# Substitutions in a minibinder against a SpoVT-AbrB domain-containing protein

The site on this SpoVT-AbrB domain-containing protein from Eubacteriales poses a mixed chemical problem. Lysines and arginines lie among small polar residues and hydrophobic side chains, so a binder must accommodate positive charge, satisfy hydrogen bonds and cover nonpolar surface at once. The structures and binding effects described here are all predictions, and none of the binders has been made or assayed.

Target sequence: MPQMNKGGKFIFGKSLIRTDGTLRIPPQAMEEYHIADEGKVYLFTGSKITGGFCVTRKGLLHPSKLGHILDDTPPLLDYSAGSGEFIKYKGRSYCWVEISQEGQILLTKKMMDFLKVRPGMELLSIRSSDIAFTMGAKGPLLEKAENYDGEIPLF

Starting 75-residue minibinder: PKTEEEKVEELYAAFVKKAQKIVKKLKKKGKTKAAARLQNHIEAVAAAENDLDLKAAPVKKRLDKILKEFGKLAN

Co-folded model of the target and the binder:
């Protein structure tokens, strides 16, 4: 697996958005973040550089320095917002979705339109922080991965 | 008013744009090692932009220092 930078940058693999909107989180990201443990995850909009979205879970986000995101958006904290329904908070938009024990999530058409992704895209999974990872749809890291001579696992 | 997250995103976007121009200048002058070092900074910014715990003032200071260093090398 290519490591983009020393000091914690890591590519977990790529994930295909399937024709039915399902997407599997790479096993190494699953293991590092224990992302399926709660049965639900939060997605938030990726940056202008990466596009796509980022993934975290309540047990990582709420006790962190960023826990105010959940405290200030109670419908996300208690999952009473509709699944896949994005709520804007400061500079990003957040939703929750279910995640299977195997790491599968469903992106509905409305979610994909909002995130500007579509079936057939291969998202690059990379470590972003100790609480979240990115499923990137564009940018210099994806371009580097696409030109990499070795193999990056596709899930 | 803009949030810290929005300010950081704007700083990173501006940095990537300016730094890419400097990479082109460095390559044109045959300074390929310097160009590669600056390209590594561009990739690090792309990896870090989704870390929402960053604050605009420290980010700006660090990015300005990088642009100044490599701008001088490109002259």
């Amino acid at each position: 697996m290519p490591q983009m930078n020393k000091g914690g940058k890591f590519i977990f693999g790529k994930s295909l958005i399937r024709t039915d909107g399902t997407l599997r989180i790479p096993p190494q990201a699953m293991e590092e973040y224990h992302i399926a443990d709660e049965g639900k995850v939060y997605l938030f909009t990726g940056s202008k550089i990466t596009g796509g979205f980022c993934v975290t879970r309540k047990g990582l986000l709420h006790p962190s320095k960023l826990g105010h995101i959940l405290d200030d958006t109670p419908p996300l904290l208690d999952y009473s917002a509709g699944s896949g329904e994005f709520i804007k908070y400061k500079g990003r938009s957040y939703c929750w979705v279910e995640i299977s024990q195997e790491g599968q999530i469903l992106l509905t058409k409305k979610m994909m339109d909002f995130l500007k992704v579509r079936p057939g895209m291969e998202l690059l999974s990379i470590r972003s922080s100790d609480i979240a990872f990115t499923m990137g749809a564009k940018g210099p890291l994806l371009e580097k991965a696409e030109n990499y001579d070795g193999e990056i696992p596709l899930f | 008013p803009k949030t810290e997250e929005e300010k950081v995103e704007e700083l990173y976007a501006a940095f990537v744009k300016k730094a890419q121009k400097i990479v082109k200048k460095l390559k044109k002058k045959g300074k390929t090692k310097a160009a590669a070092r600056l390209q590594n900074h561009i990739e690090a910014v792309a990896a870090a932009e989704n870390d929402l715990d960053l604050k605009a003032a420290p980010v700006k200071k660090r990015l300005d220092k990088i642009l100044k260093e490599f701008g001088k090398l490109a002259n």

Round 1. For A to S at binder position 47, the prediction is a neutral change. A47, in helix 2, rests against target K9, while serine only grazes K9, I126, R127, S128 and L141 of the target. The added hydroxyl finds no hydrogen-bond partner there, and the starting design remains the running best.

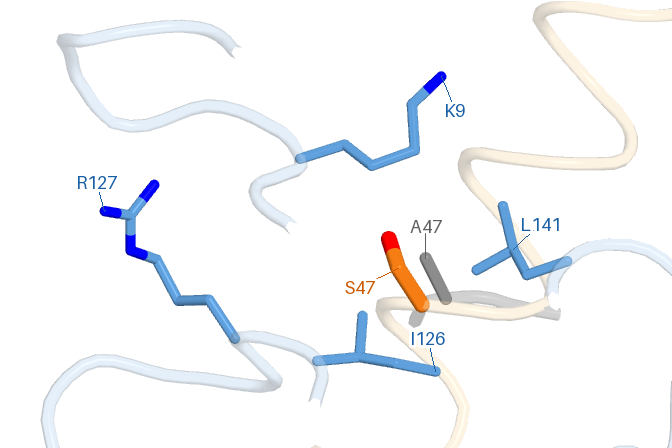
A to S at position 47, with the old side chain in gray, the new one in orange, and target K9, I126, R127 and L141 in blue. Here and below, any dashes link polar atoms that lie close in one sampled model; only those that persist from model to model count as bonds in the text.

Round 2. The binder bearing I to L at position 42 is predicted to engage the target about as tightly as the running best does. I42, in helix 2, lies against target P140, which leucine touches more lightly. Moving the side chain's branch point seems to matter little, and isoleucine stays.

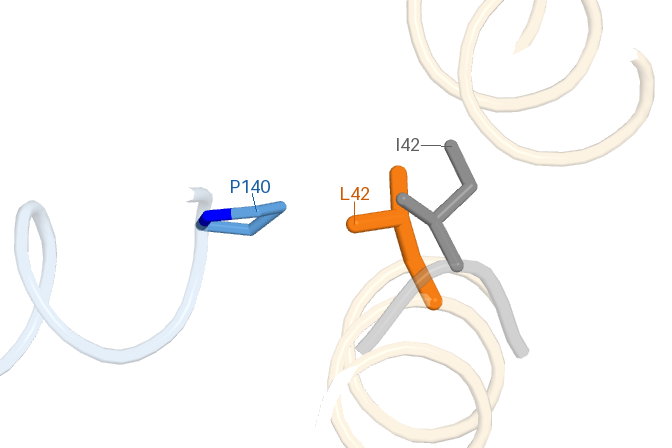
I to L at position 42, beside target P140.

Round 3. Once L to F at position 52 is made, the binder is expected to grip about as tightly as the running best. Either side chain at this loop position meets target F44, L66 and R92. Hydrogen bonds to target T50 and the S47 backbone pass from binder N50 to binder E49, which loses its packing against target I49. The larger ring brings no evident advantage and is not kept.

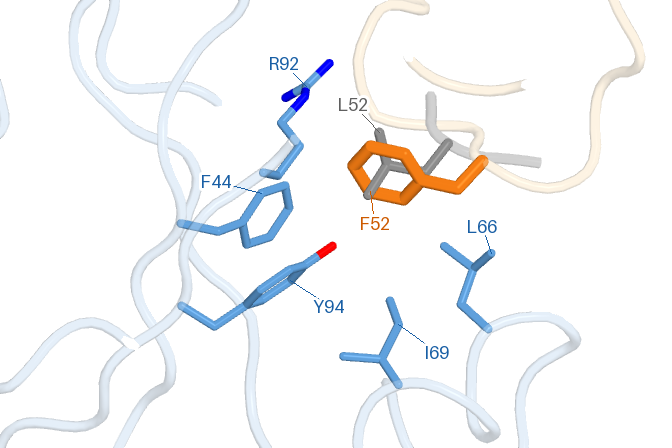
L to F at position 52, among target F44, L66, I69, R92 and Y94.

Round 4. Introduced into the running best, T to Y at position 3 produces a large predicted gain in binding. Both residues, in the loop before helix 1, contact target K90, but an aromatic ring may cover more of the lysine's hydrocarbon stem. Binder E5 also gains packing and a hydrogen bond with the backbone of target G91, suggesting that this end of the binder seats better. Y3 is carried forward.

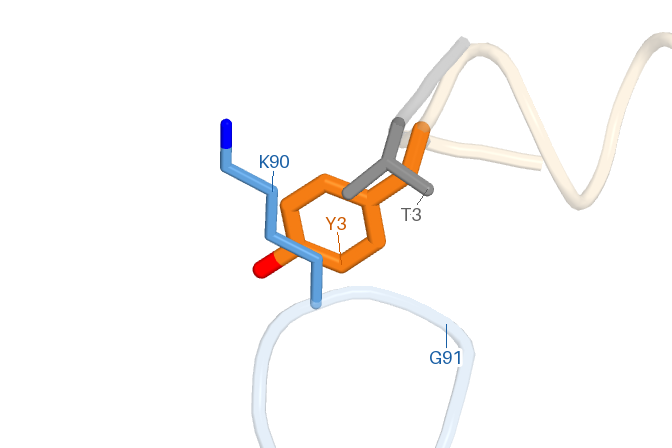
T to Y at position 3, near target K90 and G91.

Round 5. For E to P at position 6, V to I at position 16 and E to R at position 49, the takeaway is that predicted binding deteriorates sharply. In the running best, helix 1 residues E6 and V16 touch target G91 and I49 respectively, and E49 in helix 2 hydrogen-bonds to target S47, I49 and R92. The variant cannot be placed reliably, so its contacts are unknown. Proline may disturb the helix, and arginine may be too bulky or too positive near target R92, but neither effect is isolated. All three are dropped.

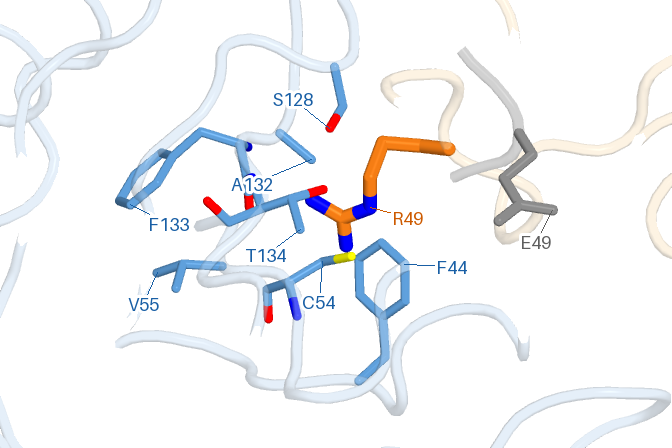
E to R at position 49, with the variant laid onto the earlier design's pose, near target F44, C54, S128 and T134.

Round 6. The change from E to S at position 49 greatly helps predicted binding. Serine keeps the hydrogen bond to target S47, the packing against target I49 and the main-chain bond to target R92, giving up only the bond to the I49 backbone. Binder E43 gains contact with target K9. A small, neutral hydroxyl plausibly fits here without the cost of stripping water from a carboxylate. S49 joins the running best.

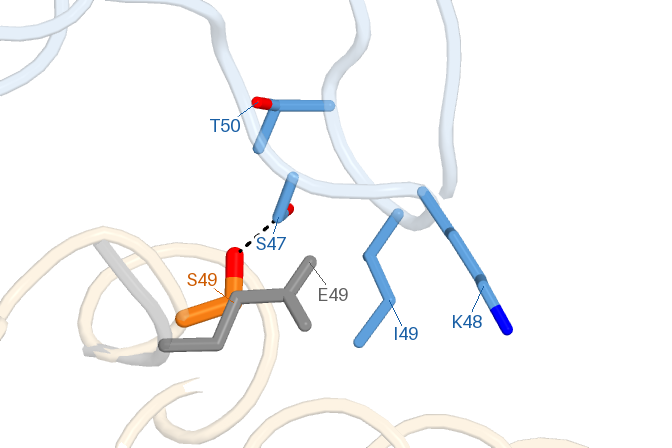
E to S at position 49, beside target S47, K48, I49 and T50.

Round 7. In sum, E to H at position 5, A to T at position 47 and S to L at position 49 are a predicted setback. H5 bonds to the backbone of target K90 instead of G91, and T47 settles against target I126 and L141, which alanine only brushes. L49 still touches target I49 but cannot hydrogen-bond to target S47 through its side chain, and binder E6, I42 and E43 each lose a contact. Losing the serine is a plausible cause, though not an isolated one. None of these substitutions is kept.

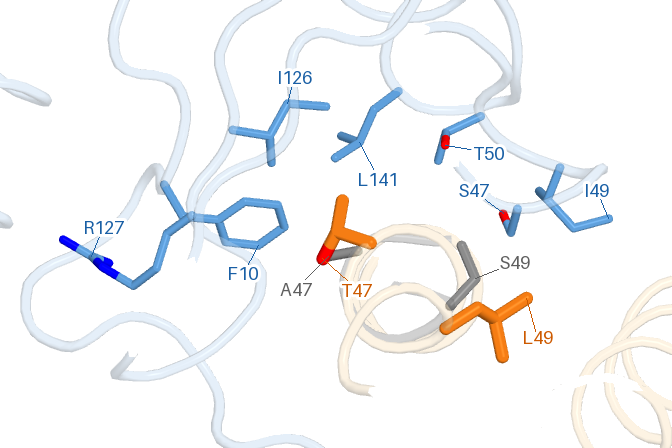
A to T at position 47 and S to L at position 49, with target S47, I49, I126 and L141.

Round 8. The binder bearing E to V at position 5 and E to D at positions 9 and 10 is predicted to engage the target more tightly than the running best does. All three lie in helix 1. V5 trades contacts with target G91 for packing against R92. D9 keeps its hold on target S47 and K48, including the bond to the K48 backbone, but lacks the glutamate's salt bridge to R92. D10 forms a salt bridge with target K48, while binder A13 and V16 gain contact with target K48 and I49. Shorter side chains may let the helix lie closer, and the three are carried forward together.

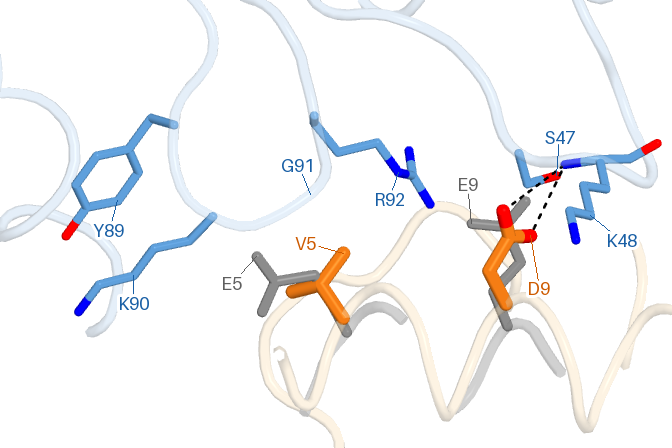
E to D at position 9 and E to V at position 5, with target S47, K48, G91 and R92.

Round 9. Once A to S at position 13, N to Q at position 50 and L to K at position 52 are made, the binder is expected to grip more loosely than the running best. S13 still touches target K48. Loop residue N50 hydrogen-bonds to target S47, T50, R92 and T134, whereas the longer glutamine engages only R92. K52 merely skims target L66, giving up leucine's contacts with F44 and R92. The binder shifts, and its S49 loses hold of target S47 and I49. The two loop substitutions seem the likelier causes, and the set is discarded.

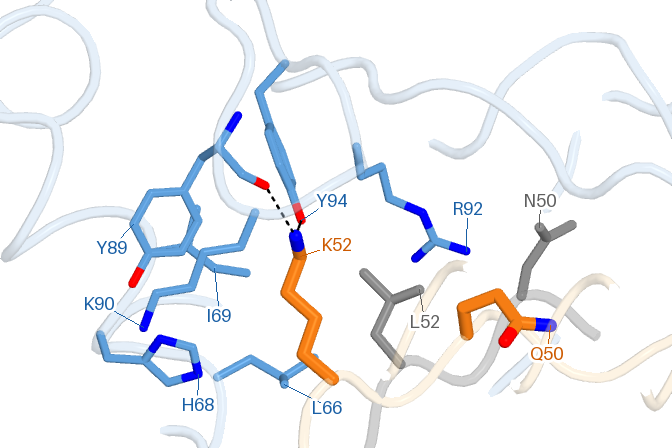
N to Q at position 50 and L to K at position 52, near target L66, I69, R92 and Y94.

Round 10. Introduced into the running best, D to Y at position 10 produces no net change in predicted binding. The salt bridge to target K48 disappears, and tyrosine makes no lasting target contact. That bridge therefore appears dispensable, as exposed ion pairs often are. D10 stays.

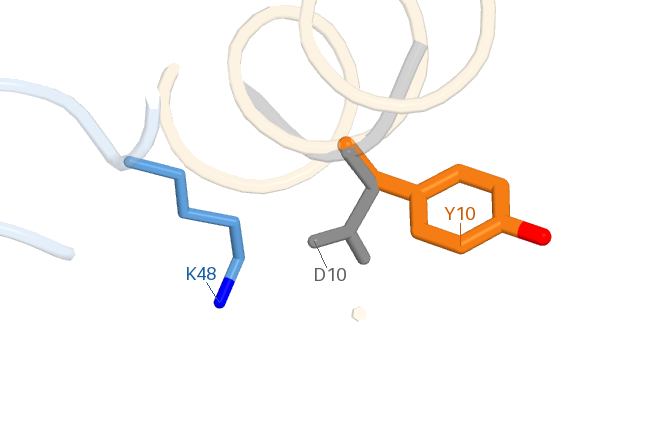
D to Y at position 10, near target K48.

Round 11. The takeaway for D to T at position 9, A to E at position 13 and N to T at position 50 is that modelled binding deteriorates severely. T9 loses the hydrogen bond to the backbone of target K48, while E13 keeps packing against that lysine. Threonine at binder position 50 bonds to target S128 and T134, but not to S47, T50 or R92, and binder S49 loses its own bond to R92. Disrupting both polar attachments may explain the loss, though the contributions cannot be separated. The running best stands.

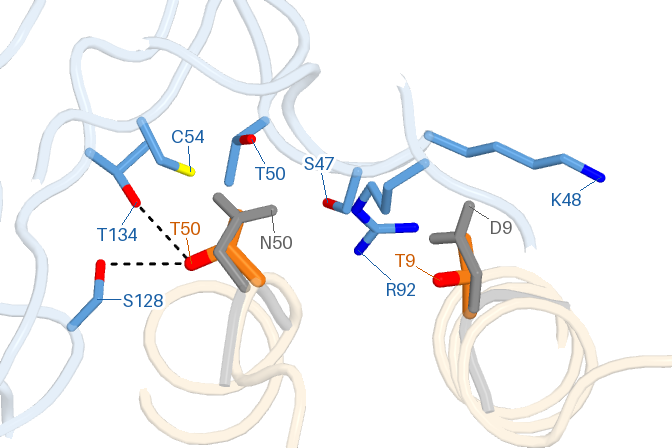
N to T at position 50 and D to T at position 9, with target S47, K48, T50, R92, S128 and T134.

Round 12. The change from A to R at position 47 is neutral for predicted binding. Arginine lies against target F10 instead of K9, and binder A46 loses contact with target P140. These exchanges apparently balance, and alanine is retained.

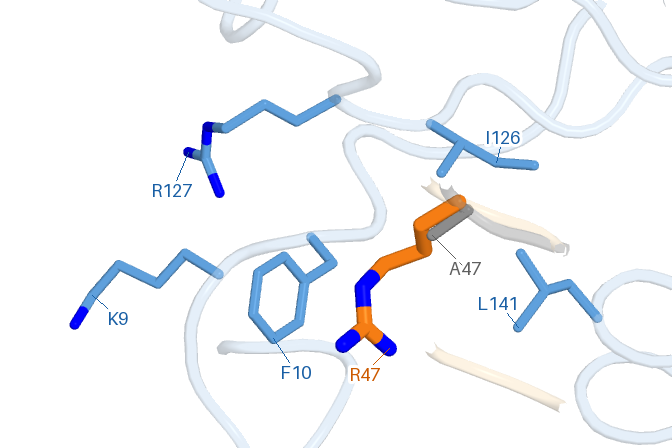
A to R at position 47, among target K9, F10, I126, R127 and L141.

Round 13. For D to E at position 10, the prediction is a setback. Glutamate does not keep the salt bridge to target K48. Binder D9 also leaves target S47 and K48, losing its bond to the backbone there, and pairs with target R92. Since tyrosine at position 10 gives up the bridge without penalty, the disturbance of D9 is the likelier explanation. Aspartate stays.

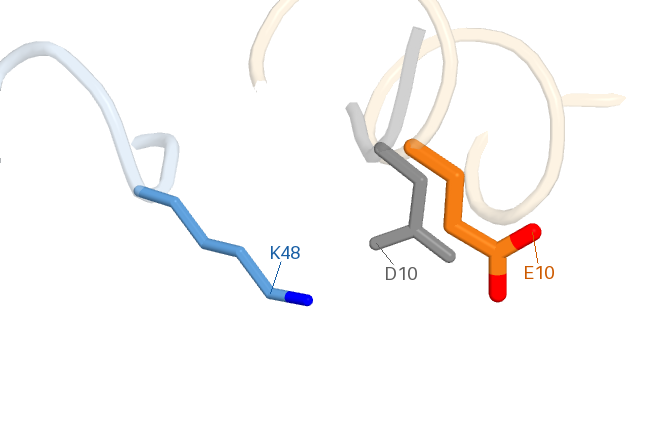
D to E at position 10, near target K48.

Round 14. The binder bearing A to T at position 46 is predicted to engage the target about as tightly as the running best does. This helix 2 residue keeps contact with target L141 and exchanges P140 for I49, while binder S49 loses its packing against that isoleucine. Contact seems merely redistributed, and the substitution is not adopted.

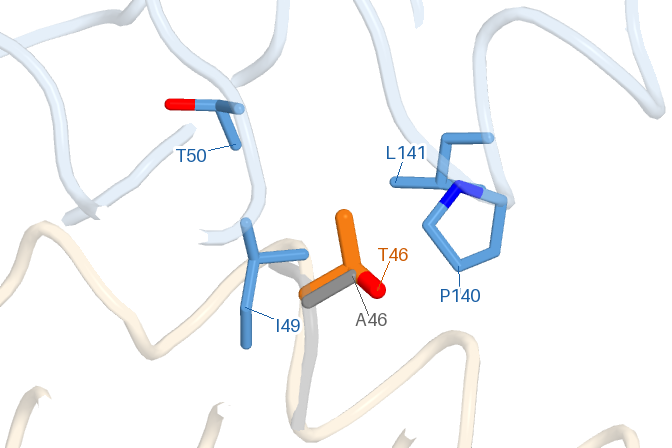
A to T at position 46, with target I49, T50, P140 and L141.

Round 15. Once E to Y at position 6 is made, the binder is expected to grip more loosely than the running best. Tyrosine still touches target G91 and adds a hydrogen bond to target K88. However, binder D9 again loses its bond to the backbone of target K48 and pairs with R92. That rearrangement, or the removal of a negative charge near basic residues, may outweigh the new bond. E6 is retained.

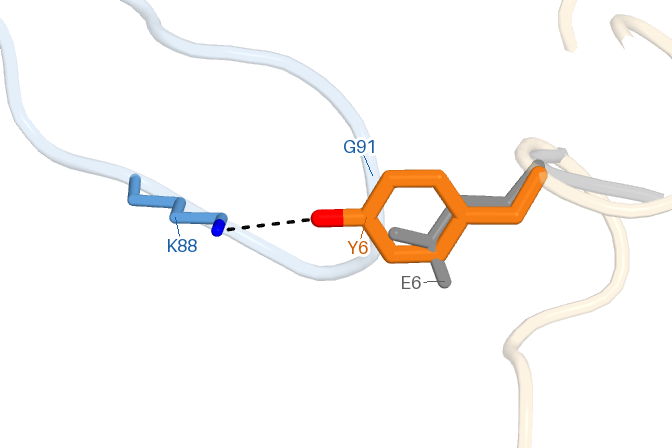
E to Y at position 6, beside target K88 and G91.

Round 16. Introduced into the running best, I to L at position 42 produces no net change in computed binding. Both isomers rest against target P140. As in round 2, either seems adequate for this nonpolar contact, and isoleucine stays.

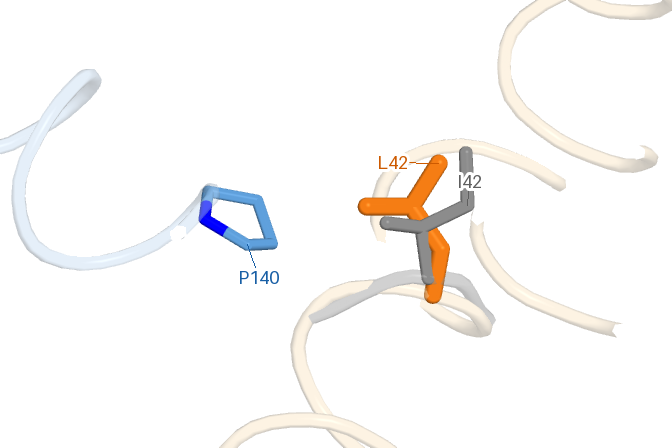
I to L at position 42, next to target P140.

The best design overall is the one from round 8, which is predicted to bind far better than the start. It differs from the start by Y3, V5, D9, D10 and S49.

Final sequence: PKYEVEKVDDLYAAFVKKAQKIVKKLKKKGKTKAAARLQNHIEAVAAASNDLDLKAAPVKKRLDKILKEFGKLAN

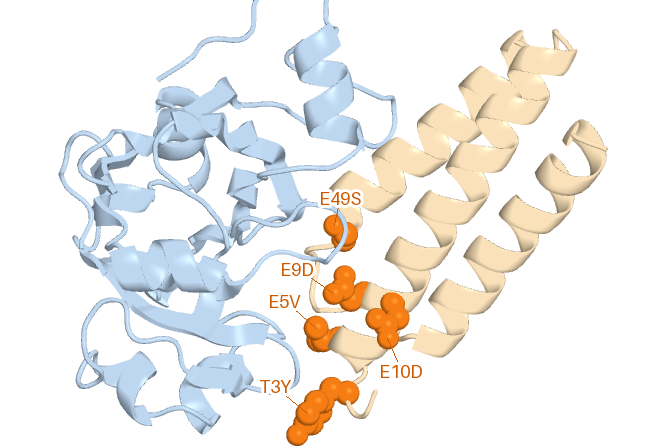
The final complex, with the target in pale blue, the binder in pale orange and the side chains that differ from the start as orange spheres.

The predictions favor, most clearly, tyrosine at binder position 3 against target K90 and a small polar serine at position 49 beside target S47 and I49. They also favor keeping asparagine at position 50 for its hydrogen-bond network, although its replacements occur only alongside other substitutions. At position 52, either leucine or phenylalanine suits target F44, L66 and R92. In helix 1, binder V5, D9 and D10 are favored as a group, with E6 retained, and the bond from D9 to the backbone of target K48 appears to matter more than the neighboring salt bridge. Binder positions 42, 46 and 47 tolerate the substitutions tried.

The predictions disfavor glutamate at binder positions 10 and 49 and tyrosine at position 6. With less certainty, because the substitutions are combined, they also disfavor proline in helix 1, arginine or leucine at position 49, glutamine or threonine at position 50 and lysine at position 52.